# Nanobody mutations against a phage tail protein

The target is a phage tail protein from Hyphomicrobiales.

Target sequence: MDRLIYGANWYCDETKQWQRVDETTLPVLEREMVQYVMGGGYFGLDLPAEIRPLSCEQTVNGEYEDLRVHFGRDPGDWTTLRYFQKLINVFPASSNGDVNPTTPTPARALGRVVFLKGLLTSYTPGAVKGLKASAATRLRWQSIVLYHDIVDGRTIHKFDAQNNILIIDGQNYTAEHNRLLAI

Starting nanobody, numbered sequentially along the chain: QVQLVESGGGLVQPGGSLRLSCAASGFPTNPVYYYVMGWFRQAPGQGLEAVAAIDNMWGYKYYADSVKGRFTISRDNSKNTLYLQMNSLRAEDTAVYYCAASTFFDRDNGFDMKYWGQGTLVTVSS

Co-folded model of the target and the binder:
Amino acid sequence: MDRLIYGANWYCDETKQWQRVDETTLPVLEREMVQYVMGGGYFGLDLPAEIRPLSCEQTVNGEYEDLRVHFGRDPGDWTTLRYFQKLINVFPASSNGDVNPTTPTPARALGRVVFLKGLLTSYTPGAVKGLKASAATRLRWQSIVLYHDIVDGRTIHKFDAQNNILIIDGQNYTAEHNRLLAI
Amino acid sequence: QVQLVESGGGLVQPGGSLRLSCAASGFPTNPVYYYVMGWFRQAPGQGLEAVAAIDNMWGYKYYADSVKGRFTISRDNSKNTLYLQMNSLRAEDTAVYYCAASTFFDRDNGFDMKYWGQGTLVTVSS
């Protein structure tokens, strides 16, 4: 079933950002790949390793000192970002023939929440050109120590570097992994 | 089958205190399940107002400006119970208070509460 973003908002700590944001790029999820040479020496096999460090980016439509003050913080003084998305399921129009496809029902809307903790590592002011102001200011968040993606209350991913927690689709993989290593 | 049951309403004098409780049942017991609970109120002849909200996981809290500094929201995870401590009560706090819950709460894009209790009446009068 296809899902569409019906609305979005974000907060930087307690500061509302929804009217300021032009674009948000959530973290790219990637794994390091390690080449393993099998017996005989003829074949390389790429196997996944650790999840690569996360980052995210935003563009905002102006200059905001209450965002800029987040730059220059040290590890431990994290900024919490919260992204809210309202998702709708797209219905086939013909489930009973008379459904209005332009009016989604509340039972079909889902909330997505993404929690991030990290540091503002780049604040690039928008250029000013002649009498026209450039609107775009770019922010980059790195040192992401927490990434928690939740859809309709269900944890899709939780990567918590400080506590060494890995949860995928509601299952705690860190607990199983730690039990196996301790033996 | 989420169910929310409020208690603790009543009559109280101005300047007094009252503690509301909301017992929740039917939520998944999986510790990674995310939800938000909150208190809403409706005074006679008025629309519904969000009073306070708290999530179960990240310490997110919301208070309406009209109650900041006077009301404290909290929850007891072991009892799956939401509380609202109301101090320094005023006549304008008179309303029916509703417990509500959802898996999504963005105060600026609307209050999409899925589950509601029956309400408990709070009356603040001399």
């Amino acid at each position: 079933m296809d899902r569409l973003i019906y609305g979005a908002n974000w907060y930087c700590d307690e500061t509302k950002q929804w009217q300021r944001v032009d674009e948000t790029t959530l973290p790219v999820l990637e794994r390091e790949m390690v080449q393993y040479v099998m017996g005989g020496g003829y074949f390389g096999l790429d196997l996944p390793a650790e999840i690569r460090p996360l980052s995210c980016e935003q563009t905002v439509n102006g200059e905001y000192e209450d965002l800029r003050v987040h730059f220059g913080r040290d590890p431990g003084d994290w900024t919490t970002l919260r992204y809210f998305q309202k998702l709708i399921n797209v219905f086939p129009a013909s489930s009973n023939g008379d459904v209005n496809p332009t009016t989604p029902t509340p039972a079909r809307a889902l909330g997505r929440v993404v929690f991030l903790k990290g540091l503002l590592t780049s604040y690039t002011p928008g250029a000013v050109k002649g009498l026209k102001a450039s609107a775009a200011t770019r922010l980059r968040w790195q040192s992401i120590v927490l990434y928690h993606d939740i859809v309709d209350g269900r944890t899709i991913h939780k990567f918590d570097a400080q506590n060494n927690i890995l949860i995928i689709d509601g299952q705690n993989y860190t607990a199983e992994h730690n039990r196996l290593l301790a033996i | 089958q989420v169910q929310l049951v409020e208690s603790g309403g009543g009559l109280v004098q101005p300047g007094g205190s009252l503690r509301l409780s909301c017992a929740a049942s039917g939520f998944p017991t999986n510790p990674v399940y995310y939800y938000v609970m909150g208190w809403f109120r409706q005074a006679p002849g008025q629309g519904l107002e969000a009073v306070a909200a708290i999530d179960n996981m990240w310490g997110y809290k919301y208070y309406a400006d009209s109650v900041k500094g006077r009301f404290t929201i909290s929850r007891d995870n072991s009892k799956n119970t939401l509380y609202l401590q109301m101090n320094s009560l005023r006549a304008e706090d008179t309303a029916v208070y509703y417990c509500a819950a959802s898996t999504f709460f963005d105060r600026d894009n609307g209050f999409d509460m899925k589950y509601w209790g029956q309400g408990t009446l709070v009356t603040v009068s001399s």

All structures and binding outcomes here are computational predictions, and none has been measured.

## V32Y

How does predicted affinity change with V32Y in CDR1?

Result: Predicted affinity rises. Tyrosine keeps the backbone hydrogen bond to target T155 and the packing against I167. It gives up target G170 but reaches N172, where it packs and hydrogen bonds, so its length and polar tip probably explain the gain. This mutant becomes the reference, the best design so far, on which further mutations are made and judged.

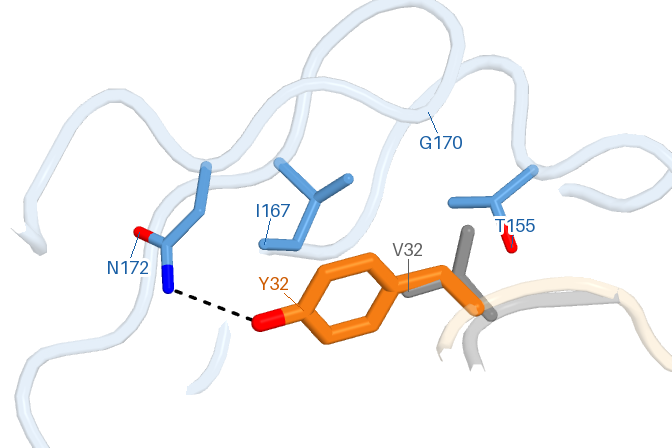
V32Y is shown with the old side chain gray, the new one orange, and target T155, I167, G170 and N172 blue. The close-ups each come from a single predicted structure, whose polar contacts are dashed; the text goes by what most predictions agree on, which may be fewer bonds.

## W58Y

Is the W58Y mutant, altered in CDR2, predicted to bind more strongly?

Result: Yes, modelled binding is stronger. Like tryptophan, tyrosine lies against target F115, L146 and H148 and hydrogen bonds to H148. Contact with target K158 disappears, as does the packing of binder D106 on target N9. The contacts offer no clear reason for the gain, though the smaller ring may fit more easily. W58Y joins the reference.

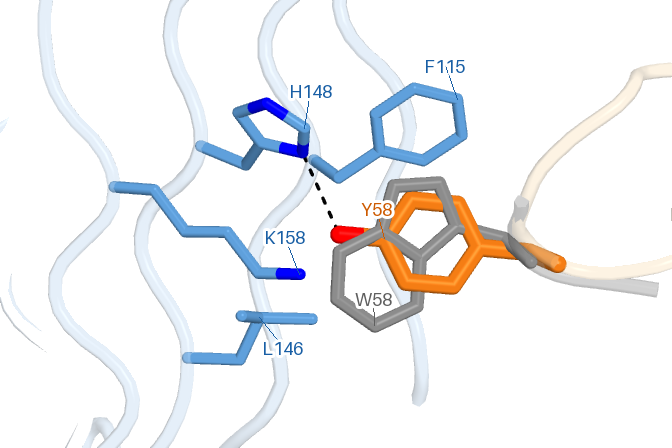
W58Y is shown beside target F115, L146, H148 and K158.

## K114E

Would you expect K114E in CDR3 to damage the interface?

Result: No, binding is predicted to hold. A salt bridge to target D152 gives way to neighbouring negative charges. Elsewhere, binder D108 gains a salt bridge to target K16, while binder R107 loses one to target E14. The original pairing at 114 seems to contribute little. The reference is unchanged.

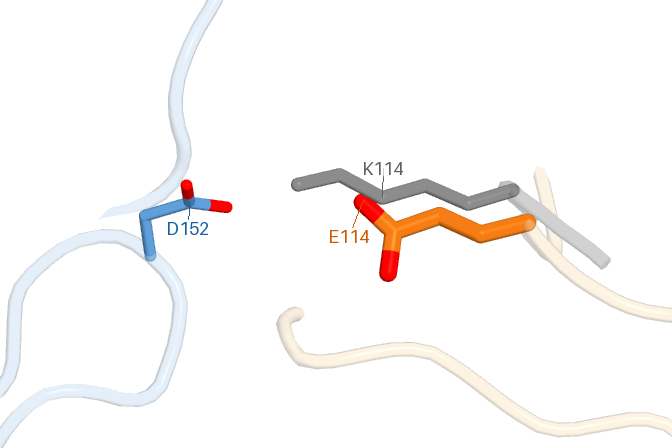
K114E is shown beside target D152.

## M57L

What happens to predicted affinity with M57L in CDR2?

Result: Predicted affinity holds steady. Methionine rests against target H148, whereas the shorter, branched leucine only grazes H148 and I150, suggesting that this packing is a minor contribution. The reference keeps M57.

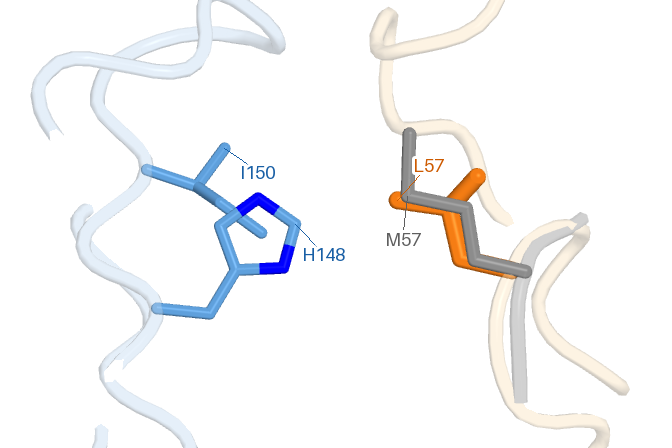
M57L is shown near target H148 and I150.

## Y58F

Is the Y58F mutant predicted to bind more tightly?

Result: No, computed binding is weaker. The ring still touches target F115 and H148 and trades L146 for I150, but without a hydroxyl it cannot form the hydrogen bond to H148. Tyrosine and tryptophan both make that bond, and its loss is the likely cost. Y58 stays.

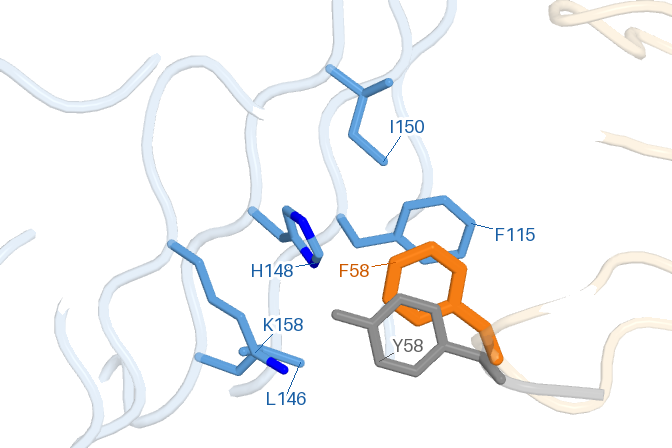
Y58F is shown with target F115, L146, H148 and I150.

## F104Y

Is F104Y in CDR3 likely to harm the interface?

Result: No, predicted binding is maintained. Either ring lies across target F84, Q85, G111, R112 and V113. Tyrosine loses contact with target K86 and gains no hydrogen bond, so the shared aromatic ring seems to do the work. The reference keeps F104.

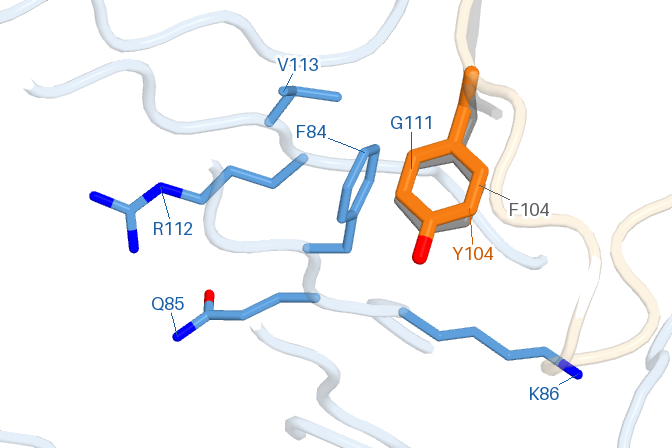
F104Y is shown with target F84, Q85, K86, G111, R112 and V113.

## K114R

How does K114R affect predicted affinity?

Result: Predicted affinity stays about level. Arginine preserves the positive charge and the salt bridge to target D152. Together with K114E, this suggests that the position is largely indifferent to the sign of its charge. The mutation is not carried forward.

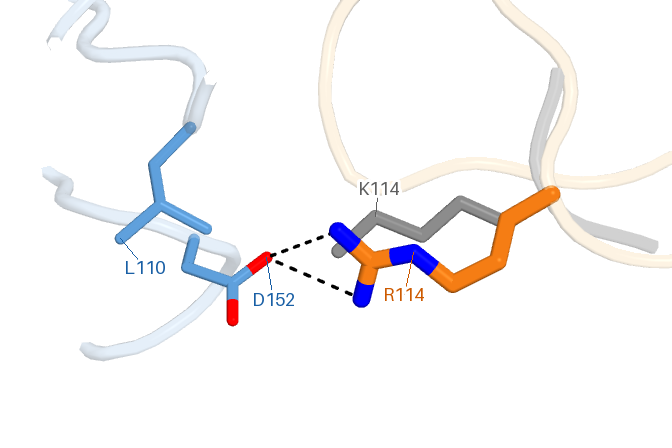
K114R is shown near target L110 and D152.

## D55L+F104S

Is the D55L+F104S mutant predicted to bind more strongly?

Result: No, it is predicted to bind more weakly. Serine at 104 only brushes target G111 and V113, abandoning the broad surface that phenylalanine covers. Binder residue 55, in CDR2, hardly reaches target F115 before or after. Losing the ring is a plausible cause, but neither mutation is tested alone. Both are set aside.

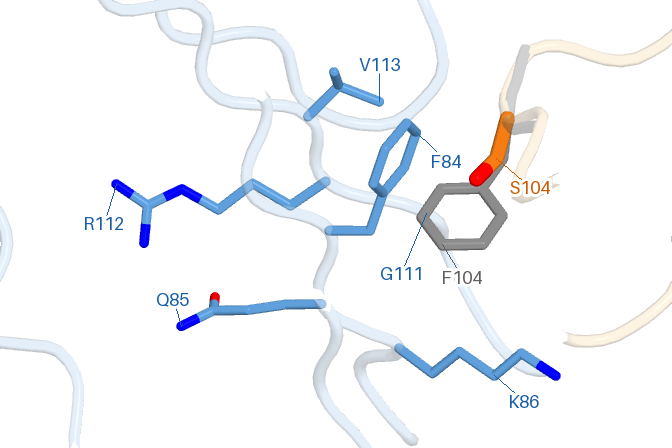
F104S is shown with target F84, Q85, K86, G111, R112 and V113.

## R107P

Would you expect R107P in CDR3 to disrupt the interface?

Result: No, modelled binding holds. Proline keeps the packing against target Y11 but loses arginine's salt bridge to target E14 and its hydrogen bond to that residue's backbone. A salt bridge gained between binder D108 and target K16 may compensate. The reference keeps R107.

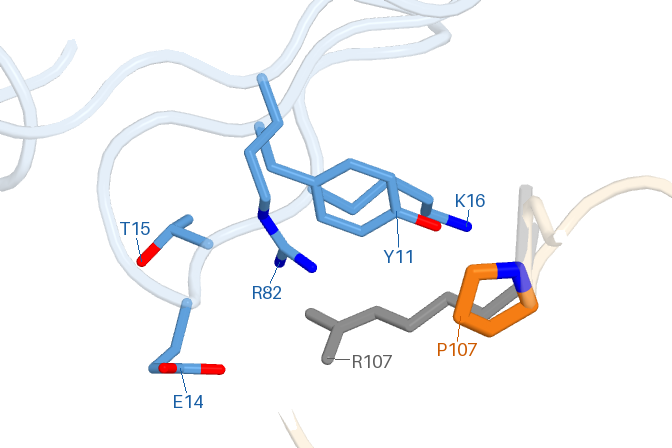
R107P is shown near target Y11, E14 and K16.

## N109L+K114E

What change in predicted affinity follows from N109L+K114E in CDR3?

Result: Predicted affinity increases. Leucine retains asparagine's backbone hydrogen bond to target K86 and adds packing against target strand residues G7, A8, N9 and F84. Binder E114 again loses the salt bridge and sits near the like charge of target D152.

The surrounding loop also changes its contacts. Binder D106 and F111 settle against target N9 and K86 respectively, binder D108 pairs with target K16, and binder R107 lets go of target Y11 and E14. Since K114E alone makes little difference on the same reference, the gain probably comes from leucine covering nonpolar surface. Both mutations enter the reference.

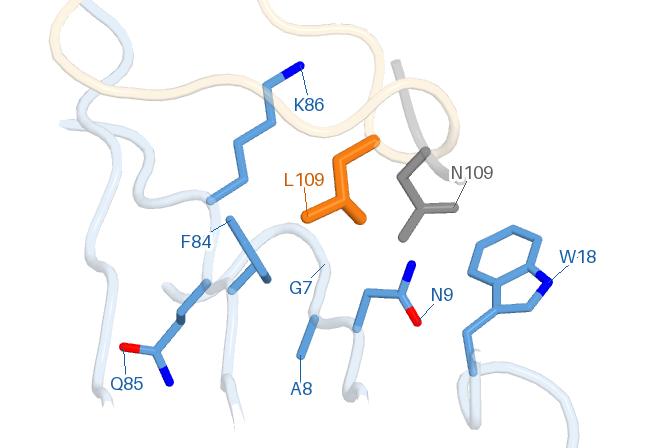
N109L is shown with target G7, A8, N9, F84 and K86.

## D106V

Is the D106V mutant, altered in CDR3, predicted to bind better?

Result: No, modelled binding weakens. Aspartate hydrogen bonds to target N9 and Y11 and packs against both, as well as F84. Valine keeps only the F84 contact, and binder D108 comes away from target W18. This spot appears to need a side chain that accepts hydrogen bonds. D106 stays.

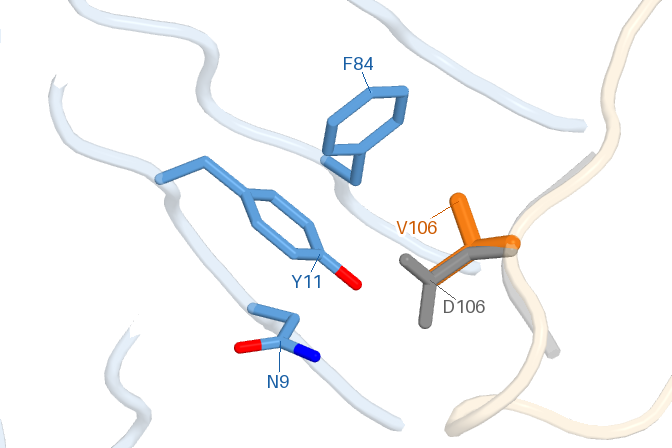
D106V is shown beside target N9, Y11 and F84.

## E114D

Can you tell whether E114D is likely to damage the interface?

Result: Binding is predicted to hold. The shorter aspartate exchanges an approach to negatively charged target D152 for a salt bridge with target R108. That looks favorable, yet brings no clear benefit, again suggesting that charge pairing here matters little. The reference keeps E114.

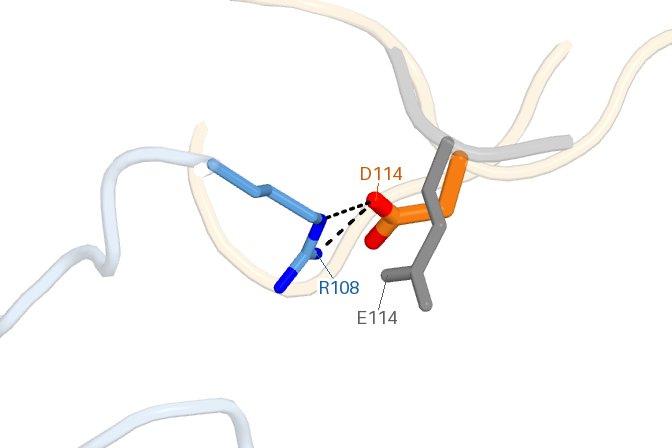
E114D is shown beside target R108.

## D55V+Y60E

How does predicted affinity respond to D55V+Y60E in CDR2?

Result: Predicted affinity falls. Glutamate at 60 still lies against target R82 and F115 and forms a salt bridge with R82, but loses tyrosine's hydrogen bond to target T80. Valine at 55 loses a marginal contact with target F115. Neither mutation is isolated, although this pair and D55L+F104S both remove binder D55, which might support its own loop. The reference is unchanged.

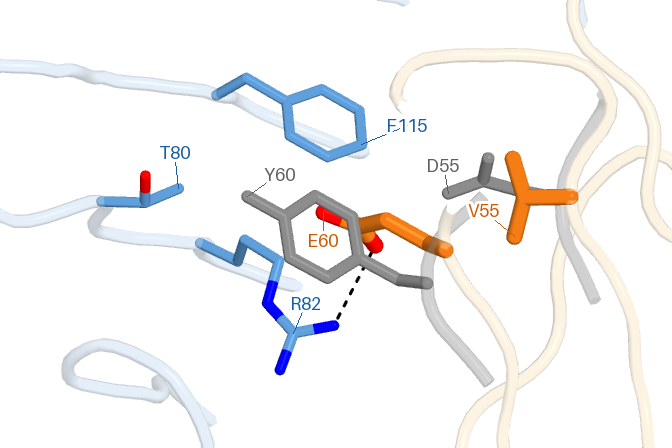
D55V+Y60E is shown with target T80, R82 and F115.

## L109I

Is the L109I mutant predicted to bind more strongly?

Result: No, predicted binding is comparable. Isoleucine also covers target G7, A8, N9 and F84, adding packing against W18 and K86 while losing the backbone hydrogen bond to K86. The patch seems to accept either aliphatic shape. L109 stays.

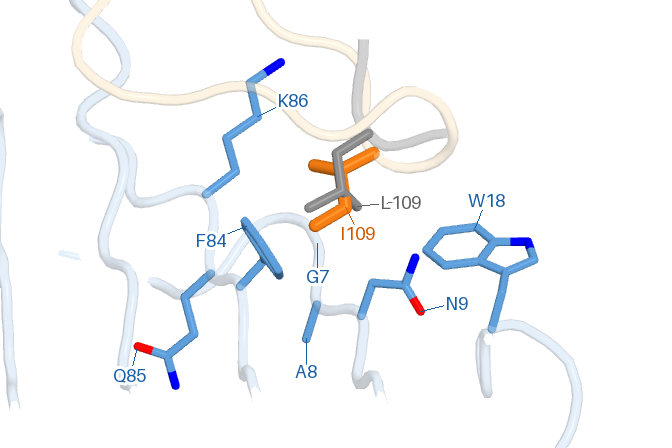
L109I is shown with target G7, A8, N9, W18, F84 and K86.

## Y34I

Would you expect Y34I in CDR1 to harm the interface?

Result: Yes, binding is predicted to suffer. The backbone-to-backbone hydrogen bond with target G153 survives, as does contact with I150. Isoleucine picks up target H148 but no longer packs against F115 or G153, probably because it cannot span the surface as a flat ring does. Y34 stays.

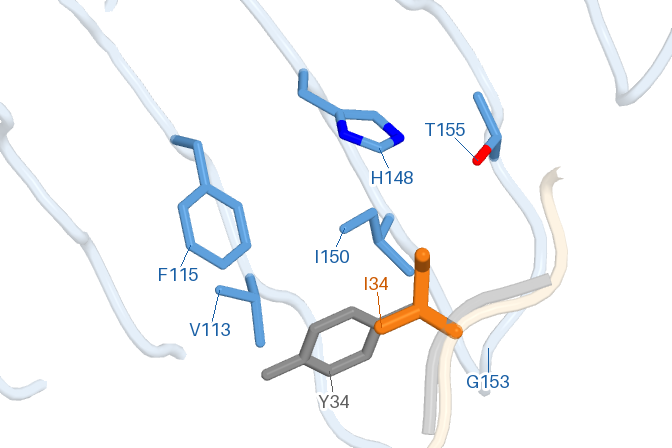
Y34I is shown with target F115, H148, I150 and G153.

## Y60H

What does Y60H do to predicted affinity?

Result: Predicted affinity is about the same. Histidine preserves the packing against target R82 and F115 without tyrosine's hydrogen bond to T80, so that bond appears dispensable. The reference keeps Y60.

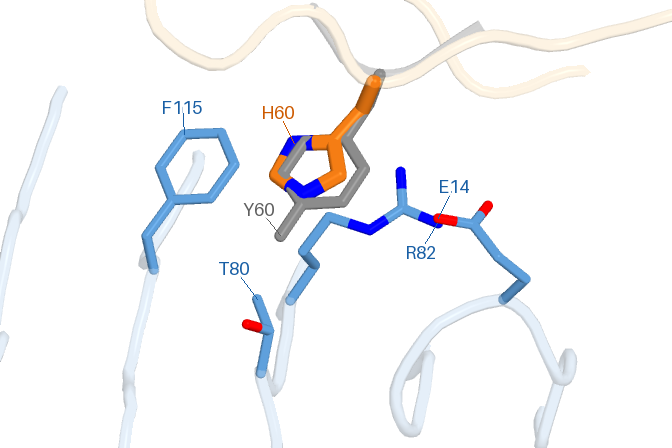
Y60H is shown near target T80, R82 and F115.

## N30D

Is the N30D mutant, altered in CDR1, predicted to bind more tightly?

Result: No, computed binding is similar. Asparagine hydrogen bonds to the backbone of target G170, while aspartate, lacking the amide donor, makes only a glancing contact. The bond seems to add little. N30 stays.

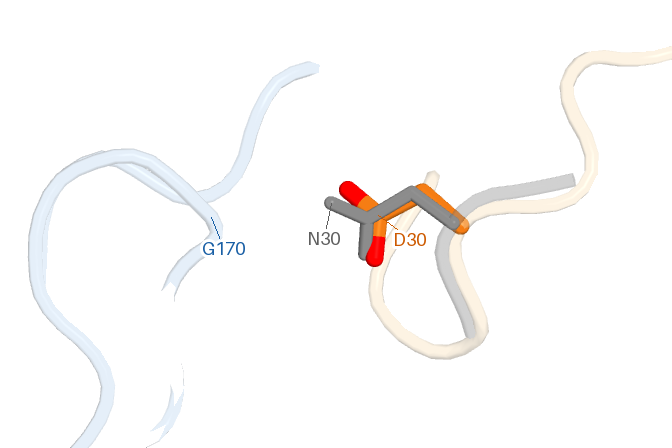
N30D is shown beside target G170.

## Y60N

Is Y60N likely to damage the interface?

Result: No, modelled binding holds. Asparagine still touches target R82 but loses the T80 hydrogen bond and the F115 packing. A ring thus appears unnecessary at binder position 60, so the decline with D55V+Y60E more likely reflects the new negative charge, the change at 55, or both. The reference is unchanged.

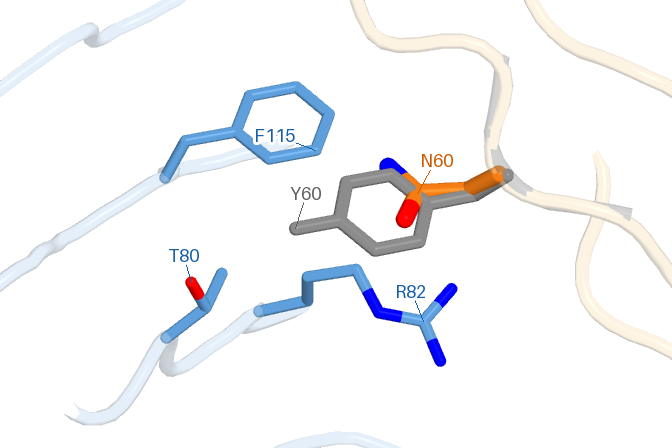
Y60N is shown near target T80, R82 and F115.

## V32Y+W58Y+N109L+K114E

The best design in the series carries these four mutations and is predicted to bind far better than the starting nanobody, with a confidently modelled interface.

Final sequence: QVQLVESGGGLVQPGGSLRLSCAASGFPTNPYYYYVMGWFRQAPGQGLEAVAAIDNMYGYKYYADSVKGRFTISRDNSKNTLYLQMNSLRAEDTAVYYCAASTFFDRDLGFDMEYWGQGTLVTVSS

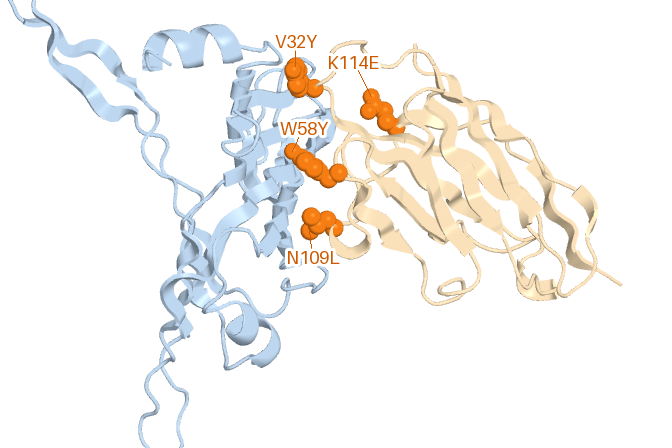
The whole complex is shown with the target pale blue, the binder pale orange, and the side chains that differ from the start as orange spheres.

## What this target wants from a binder

The predictions favor aromatic and aliphatic side chains laid over the target's strands, supported by specific hydrogen bonds. In CDR1 and CDR2, they favor tyrosine at binder position 32 to reach target N172, at 34 to span target F115, I150 and G153, and at 58 to pack against and hydrogen bond to target H148.

In CDR3, they favor phenylalanine or tyrosine at 104 over target F84 and G111 to V113, aspartate at 106 to bond with target N9 and Y11, and leucine or isoleucine at 109 against target G7 to N9 and F84.

Binder positions 30, 57, 60, 107 and 114 tolerate the single mutations tried, and salt bridges at 107 or 114 bring no clear predicted advantage. The changes to avoid are removing the hydroxyl at 58, replacing the ring at 34 with a branched side chain, and making 106 nonpolar. Shrinking 104, making 55 hydrophobic and placing an acid at 60 also call for caution, though that evidence comes only from paired mutations.